Substitutions in a minibinder against a bacterial PIN domain protein

The target was a bacterial PIN domain-containing protein: MKLLLDSHVLLWLATDDPKLGPAVRTVIADGSSTVLASIASLWELTIKVGLGKLTLPTGFHRLLVENGLTILAIDVRHIERLDRLPRHHGDPFDRMLIAQAQADGLTLVSADRTIRLYDVPVLWS

The starting binder was a 64-residue minibinder: DDDDEESAADRAFFAAFGAAPGSTVVISDEQGRRGLRRWREARERSPLSPEELERAVRAARENQ

Modelled complex:
């Protein structure tokens, strides 16, 4: 199963936060799952750090990869999908995640109910 | 110097972490390393059977 984590879930995973319920946590922790974060999410988090609203561990992006997370780059196919997305969601970072998940056949892991308006598998507990 | 205004998107983002408006969310080196190490170690265990994994996936979709 190929799982794309949104930025909230990524941070909850990194902090072992109980907001990740047991069912979602079990799926993300299963060794047969491929767990991805978008470069768009890393960019979003970097913006928040630059604004002084978030502090991350030293070398956070490398730390993710060292612990087995795959970083998904943005490709032209993702941009083309983004151009066709209905206007249910206004957040440009979340819209990119939806586009990437549709184009690459990924399951999004997100607590955001608005994402369910799109034709994309969503996992949350 | 609390004149900085948060956007509605930033407020929603940080509310999910229980942060007060205008505060900074801090994830320390120790916290992040420990959390990600625990996740990596969980994945190094034997994987769930297809049936166990399917049950967990179904439960994750039903706990909305």
């Amino acid at each position: 199963m190929k799982l794309l984590l949104d930025s909230h879930v990524l941070l909850w995973l990194a902090t072992d936060d109980p907001k990740l319920g047991p069912a979602v946590r079990t799926v993300i922790a299963d060794g047969s799952s491929t767990v991805l974060a978008s470069i768009a999410s890393l960019w979003e988090l970097t913006i928040k750090v630059g604004l002084g609203k978030l502090t991350l561990p030293t070398g956070f992006h490398r730390l993710l990869v060292e612990n087995g997370l795959t970083i998904l780059a943005i490709d032209v196919r993702h941009i083309e999908r983004l151009d066709r997305l209905p206007r249910h969601h206004g957040d440009p970072f979340d819209r990119m995640l939806i586009a990437q998940a549709q184009a690459d056949g990924l399951t999004l892991v997100s607590a955001d109910r608005t994402i369910r308006l799109y034709d994309v598998p969503v996992l949350w507990s | 110097d609390d004149d900085d205004e948060e956007s509605a998107a930033d407020r929603a983002f940080f509310a999910a972490f229980g942060a007060a408006p205008g505060s900074t969310v801090v994830i320390s080196d120790e916290q992040g390393r420990r959390g990600l190490r625990r996740w990596r170690e969980a994945r190094e265990r034997s994987p769930l059977s297809p049936e166990e994994l399917e049950r967990a996936v179904r439960a994750a979709r039903e706990n909305q």

The binder's first helix lay against target His8, Leu11, Trp12 and Lys48, and the following loop paired with the backbone of target Lys53 and Thr55. The second helix covered a largely nonpolar surface including target Leu13, Ala14, Ile28, Leu63 and Leu69, while the third ran past target Ala23, Val27 and Leu123. All structures and effects on binding came from a predictive model and were not measured. Each variant was built on the current lead, initially the starting binder, and compared with it.

S23G/A59E appeared to have no effect on predicted binding. Binder position 23, in the loop, only grazed target Lys53 as either serine or glycine, and position 59, in the third helix, stayed at the fringe near target Ala23. Neither had much contact to lose, and the starting binder remained the lead.

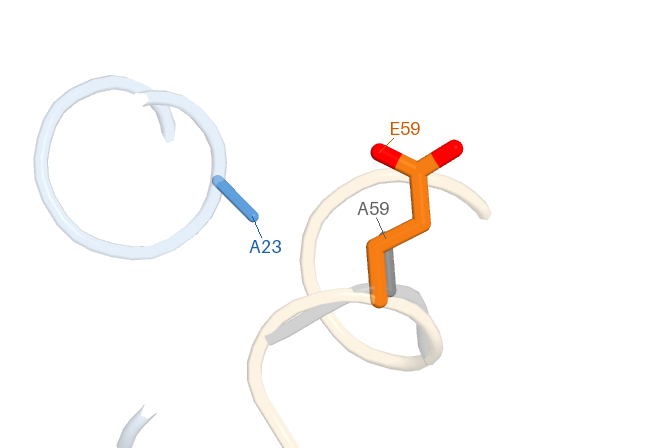
Binder A59E near target Ala23, with the old side chain gray, the new one orange and the target's residues blue. These views use one predicted model apiece and draw its polar contacts as dashes; the discussion ignores those that don't recur across predictions.

W39F/A56I left the binder's modelled hold on the target tighter. In the second helix, Phe39 gave up tryptophan's hydrogen bond to the target Ile28 backbone but stayed against target Leu13, Ile28, Ala29, Val35 and Leu69. In the third helix, Ile56 reached target Ala23 and Val27, whereas alanine had met Thr26. A better nonpolar fit at either position could explain the gain, and both substitutions were carried forward.

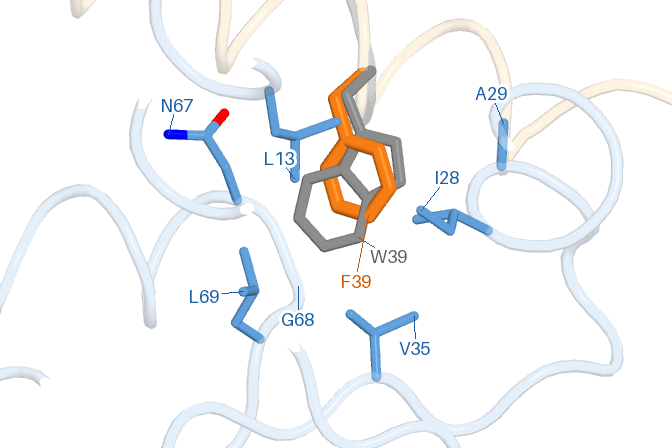
Binder W39F among target Leu13, Ile28, Ala29, Val35 and Leu69.

The binder with R33N/R43D was a far weaker predicted hit than the current lead, and could not be placed reliably on the target. In the lead's second helix, Arg33 rested on target Leu63, and Arg43 hydrogen-bonded to the backbone of target Ile28, Asp30 and Ser33. An aspartate side chain cannot donate such bonds and may have been repelled by target Asp30.

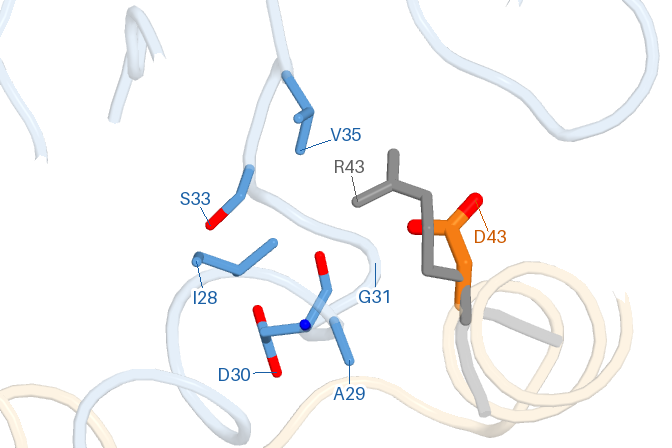
Binder R43D beside target Ile28, Asp30 and Ser33.

When D29S/F39S was introduced, the computed complex was much weaker, with no dependable binding arrangement. Binder Asp29, at the start of the second helix, had hydrogen-bonded to target Thr58, and binder Phe39 had covered the patch around target Ile28. A small, polar serine probably covered that patch poorly, although either substitution could have done harm.

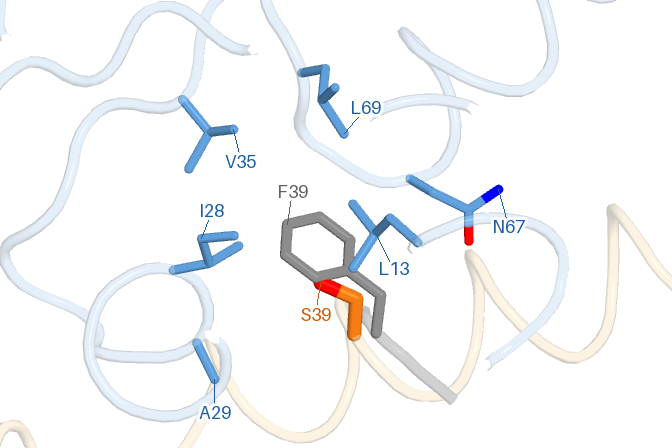
Binder F39S with target Leu13, Ile28, Val35 and Leu69.

For E6D/A60V, the model predicted improved binding. Near the binder's N-terminus, Asp6 formed a salt bridge with target Lys53, which glutamate had only brushed. In the third helix, Val60 settled against target Ala23, Val24, Leu123 and Trp124, where alanine had made only glancing contact. The charge pair and the added nonpolar bulk may both have helped, and this variant became the lead.

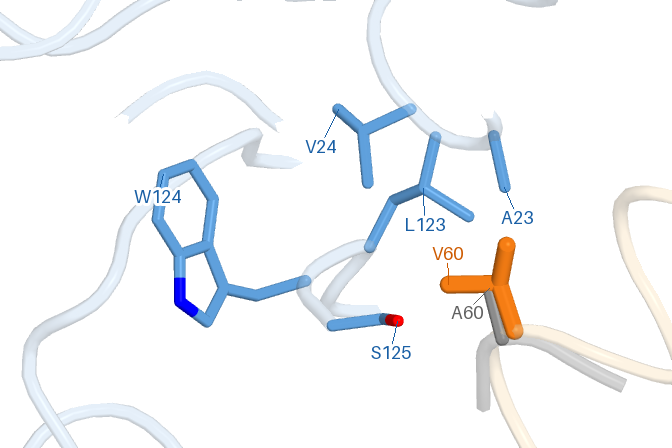
Binder A60V among target Ala23, Val24, Leu123 and Trp124.

F39E/V60G appeared to impair predicted binding severely, leaving the binder's position uncertain. Binder Phe39 and Val60 had occupied separate hydrophobic patches, around target Ile28 and Val24 respectively. Burying a charge is costly and glycine has no side chain to pack, so both patches plausibly suffered. Glycine may also have destabilized the third helix.

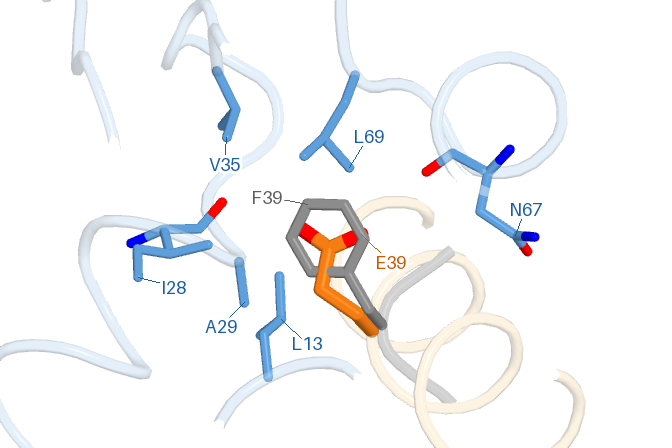
Binder F39E with target Leu13, Ile28, Val35 and Leu69.

T24Y/R40Q/R43I left the modelled hold far looser. In the binder's loop, Tyr24 traded threonine's hydrogen bond to the target Gly52 backbone for one to target Thr55. Binder Gln40 still lay against target Asn67, as arginine had. Binder Ile43 kept contact with target Ala29 but lost arginine's hydrogen bonds to the target backbone, a likely cost that was not tested alone.

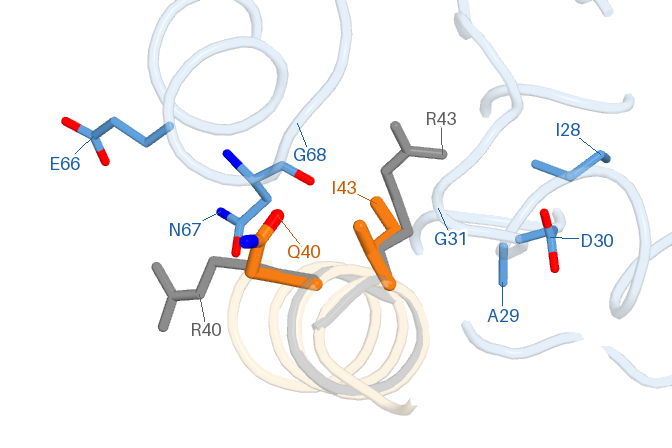
Binder R43I and R40Q near target Ile28, Ala29, Asp30 and Asn67.

The binder with L36R/I56F was predicted to be a much weaker hit, and no trustworthy placement emerged. Binder Leu36, in the second helix, had nestled among target Ala14, Leu63, Leu64 and Asn67, a mostly nonpolar setting that probably disfavored arginine's charge. A phenyl ring at binder position 56 may also have crowded target Ala23 and Val27.

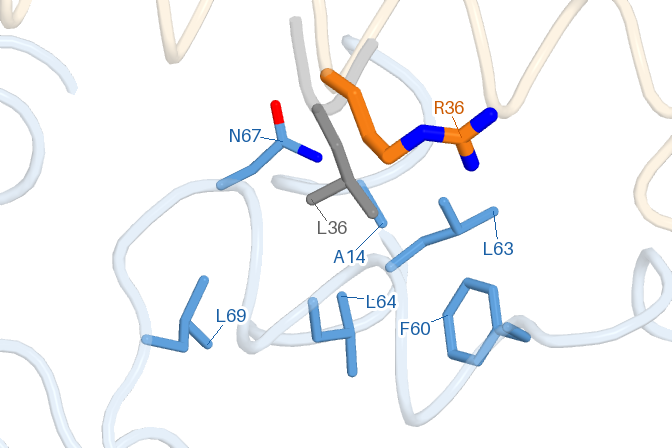
Binder L36R among target Ala14, Leu63, Leu64 and Asn67.

When L36V/L48V was introduced, the computed complex was far weaker. Binder Val36 touched the same target residues as leucine, so its contacts did not explain the drop, though a shorter side chain may fill the site less well. In the loop before the third helix, binder Val48 met target Thr26 and lost leucine's packing and backbone hydrogen bond with target Asp30. Binder Ile56 and Val60 also shed contacts, suggesting that the helix had shifted.

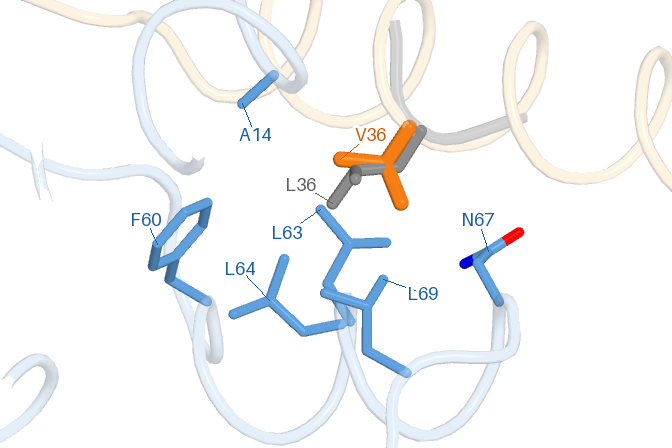
Binder L36V among target Ala14, Leu63, Leu64 and Asn67.

For L48Y/V57I/R61E, the model predicted impaired binding. Binder Tyr48 likewise left target Asp30 for Thr26. In the third helix, Ile57 kept valine's contacts with target Met1 and Val27, and Glu61 lost the faint contacts arginine had made. Displacement of the loop was again a possible cause, even though binder Ser46 gained a hydrogen bond to target Asp30.

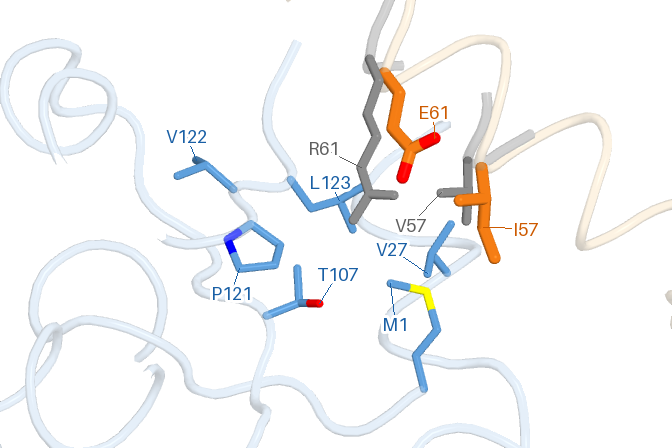
Binder V57I and R61E near target Met1, Val27, Thr107 and Pro121.

I27F/L36W/A42K appeared to impair predicted binding greatly, and the model could not settle on a complex. Binder Ile27, in the loop, had fitted between target Leu11, Thr15 and Pro57 while pairing with the target Thr55 backbone. Larger rings there and in place of binder Leu36 may have held the surfaces apart. Binder Ala42 had only skimmed target Ala29, so lysine's part was unclear.

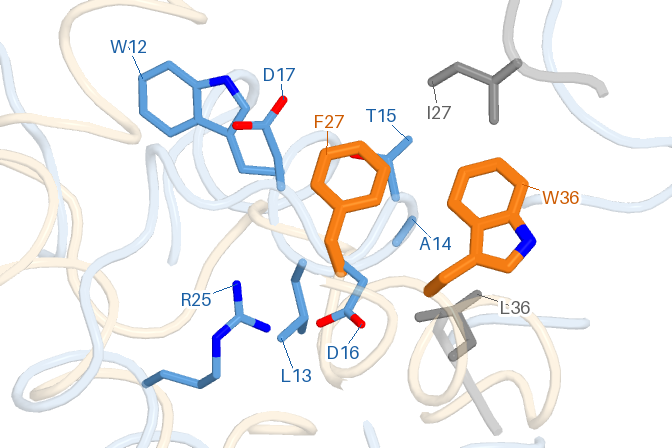
Binder L36W and I27F, laid onto the earlier design's pose, near target Leu13, Ala14 and Thr15.

F14R/Q31T/A59E left the modelled hold tighter. In the first helix, Phe14 had leaned on target Lys48, Lys53 and Leu54, whereas Arg14 made no lasting contact. Binder Phe13 gained target Leu54 but lost His8, and binder Asp10 left target Lys48 for Lys53. In the second helix, Thr31 touched target Thr15 as glutamine had, while binder Glu59 had no steady partner. These contacts did not clearly explain the gain. All three substitutions joined the lead.

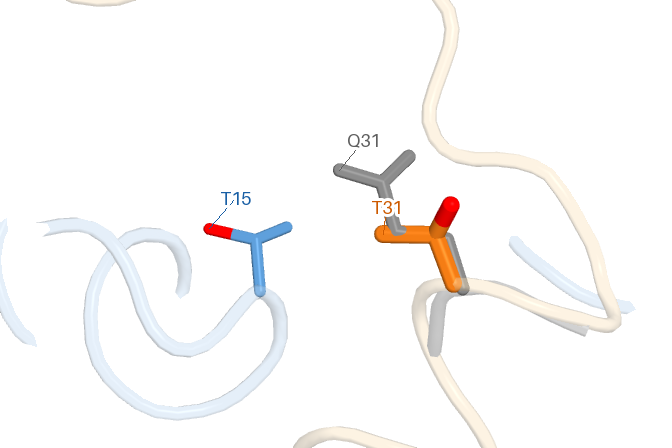
Binder Q31T beside target Thr15.

The binder with R14Y/F39L was a predicted hit comparable to the current lead, which was retained. Binder Tyr14 just reached target Lys53. Binder Leu39 kept target Leu13, Ile28 and Ala29 but lost Val35, Asn67 and Leu69. Unless the two substitutions offset each other, hydrophobic character mattered more at position 39 than an aromatic ring.

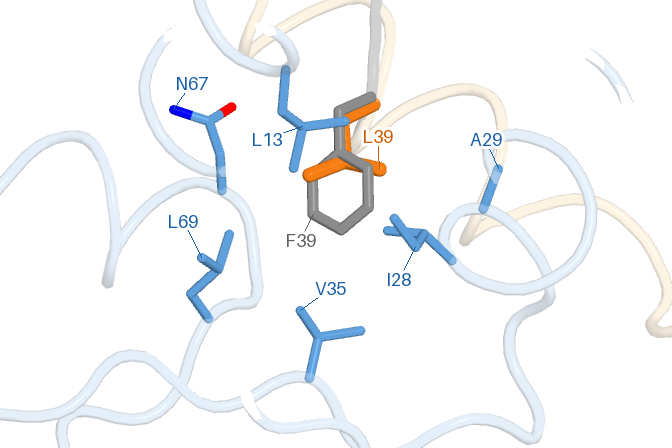
Binder F39L with target Leu13, Ile28, Ala29 and Val35.

When L36V/R40E was introduced, the computed complex was much weaker and its geometry unreliable. Binder Arg40 had lain against target Asn67 and hydrogen-bonded to it, and binder Leu36 touched the same residue. Shortening one side chain while reversing its neighbor's charge may have undermined this shared site.

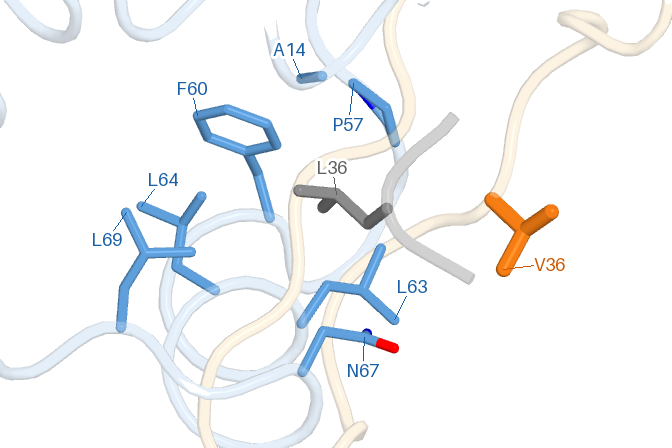
Binder L36V, laid onto the earlier design's pose, among target Ala14, Leu63, Leu64 and Asn67.

For D4T/L36Y/L48A, the model predicted poorer binding. Binder position 4 had no stable contact before or after. Binder Tyr36 kept leucine's partners, added target Leu13, Phe60 and Leu69, and hydrogen-bonded to the target Leu10 backbone. However, binder Ala48 lost the backbone bond to target Asp30 and met Ser32, while binder Val60 slipped off target Ala23 and Val24. The extra contacts at one site evidently did not ensure a better overall fit.

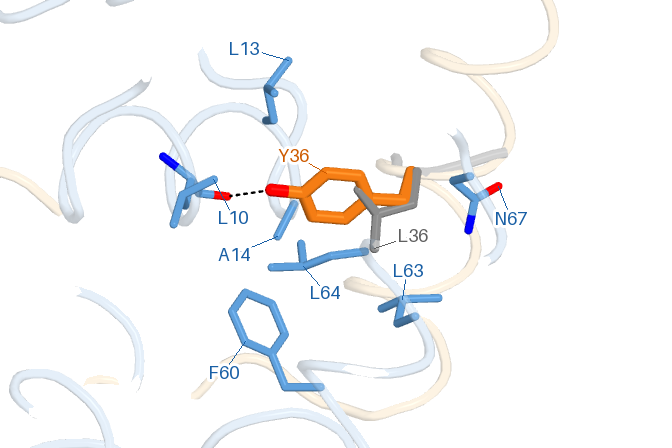
Binder L36Y among target Leu10, Leu13, Phe60 and Leu64.

F13E/F17M appeared to impair predicted binding. In the first helix, Glu13 formed a salt bridge with target Lys48 but gave up phenylalanine's contacts with target Leu11 and Leu54. Binder Met17 kept target Leu11 and Trp12 but lost His8. The new charge pair probably did not repay the lost aromatic packing.

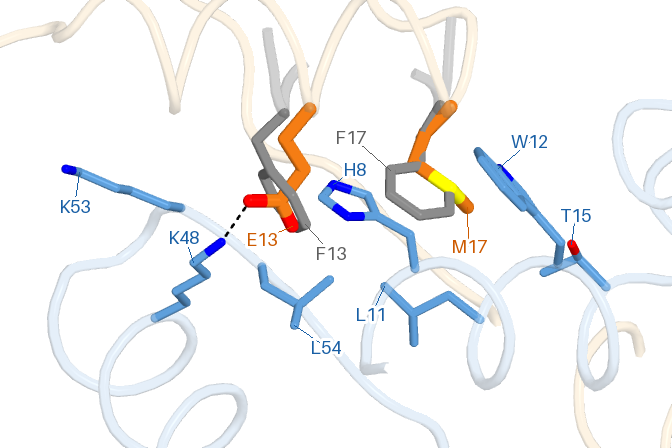
Binder F13E and F17M near target His8, Leu11, Trp12, Lys48 and Leu54.

The best design carried E6D/F14R/Q31T/W39F/A56I/A59E/A60V and was predicted to bind far better than the start, with a confidently modelled interface: DDDDEDSAADRAFRAAFGAAPGSTVVISDETGRRGLRRFREARERSPLSPEELERIVREVRENQ

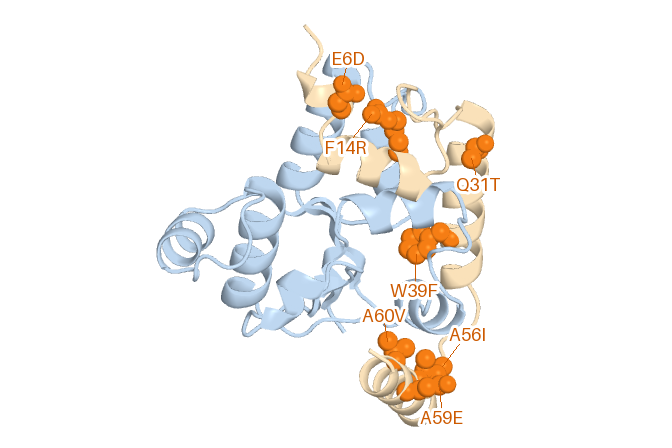
The final complex, with the target pale blue, the binder pale orange and side chains that differ from the start as orange spheres.

Because substitutions always came in groups, the lessons for single positions remained inferences. The predictions favored nonpolar binder side chains sized to their patches: phenylalanines at 13 and 17, isoleucine at 27, leucine at 36, phenylalanine or leucine at 39, isoleucine at 56 and valine at 60. They also favored keeping the binder's polar links, namely the loop from Thr24 to Ile27 along the target backbone, Arg40 against target Asn67, Arg43 bonded to the backbone around target Asp30, and Leu48 beside that same residue. Binder positions 14, 23 and 59 tolerated change. The predictions disfavored variants with serine or glutamate at 39, glycine at 60, a charge in place of Phe13, or any tested replacement of Leu36, Arg43 or Leu48, even one as conservative as leucine to valine.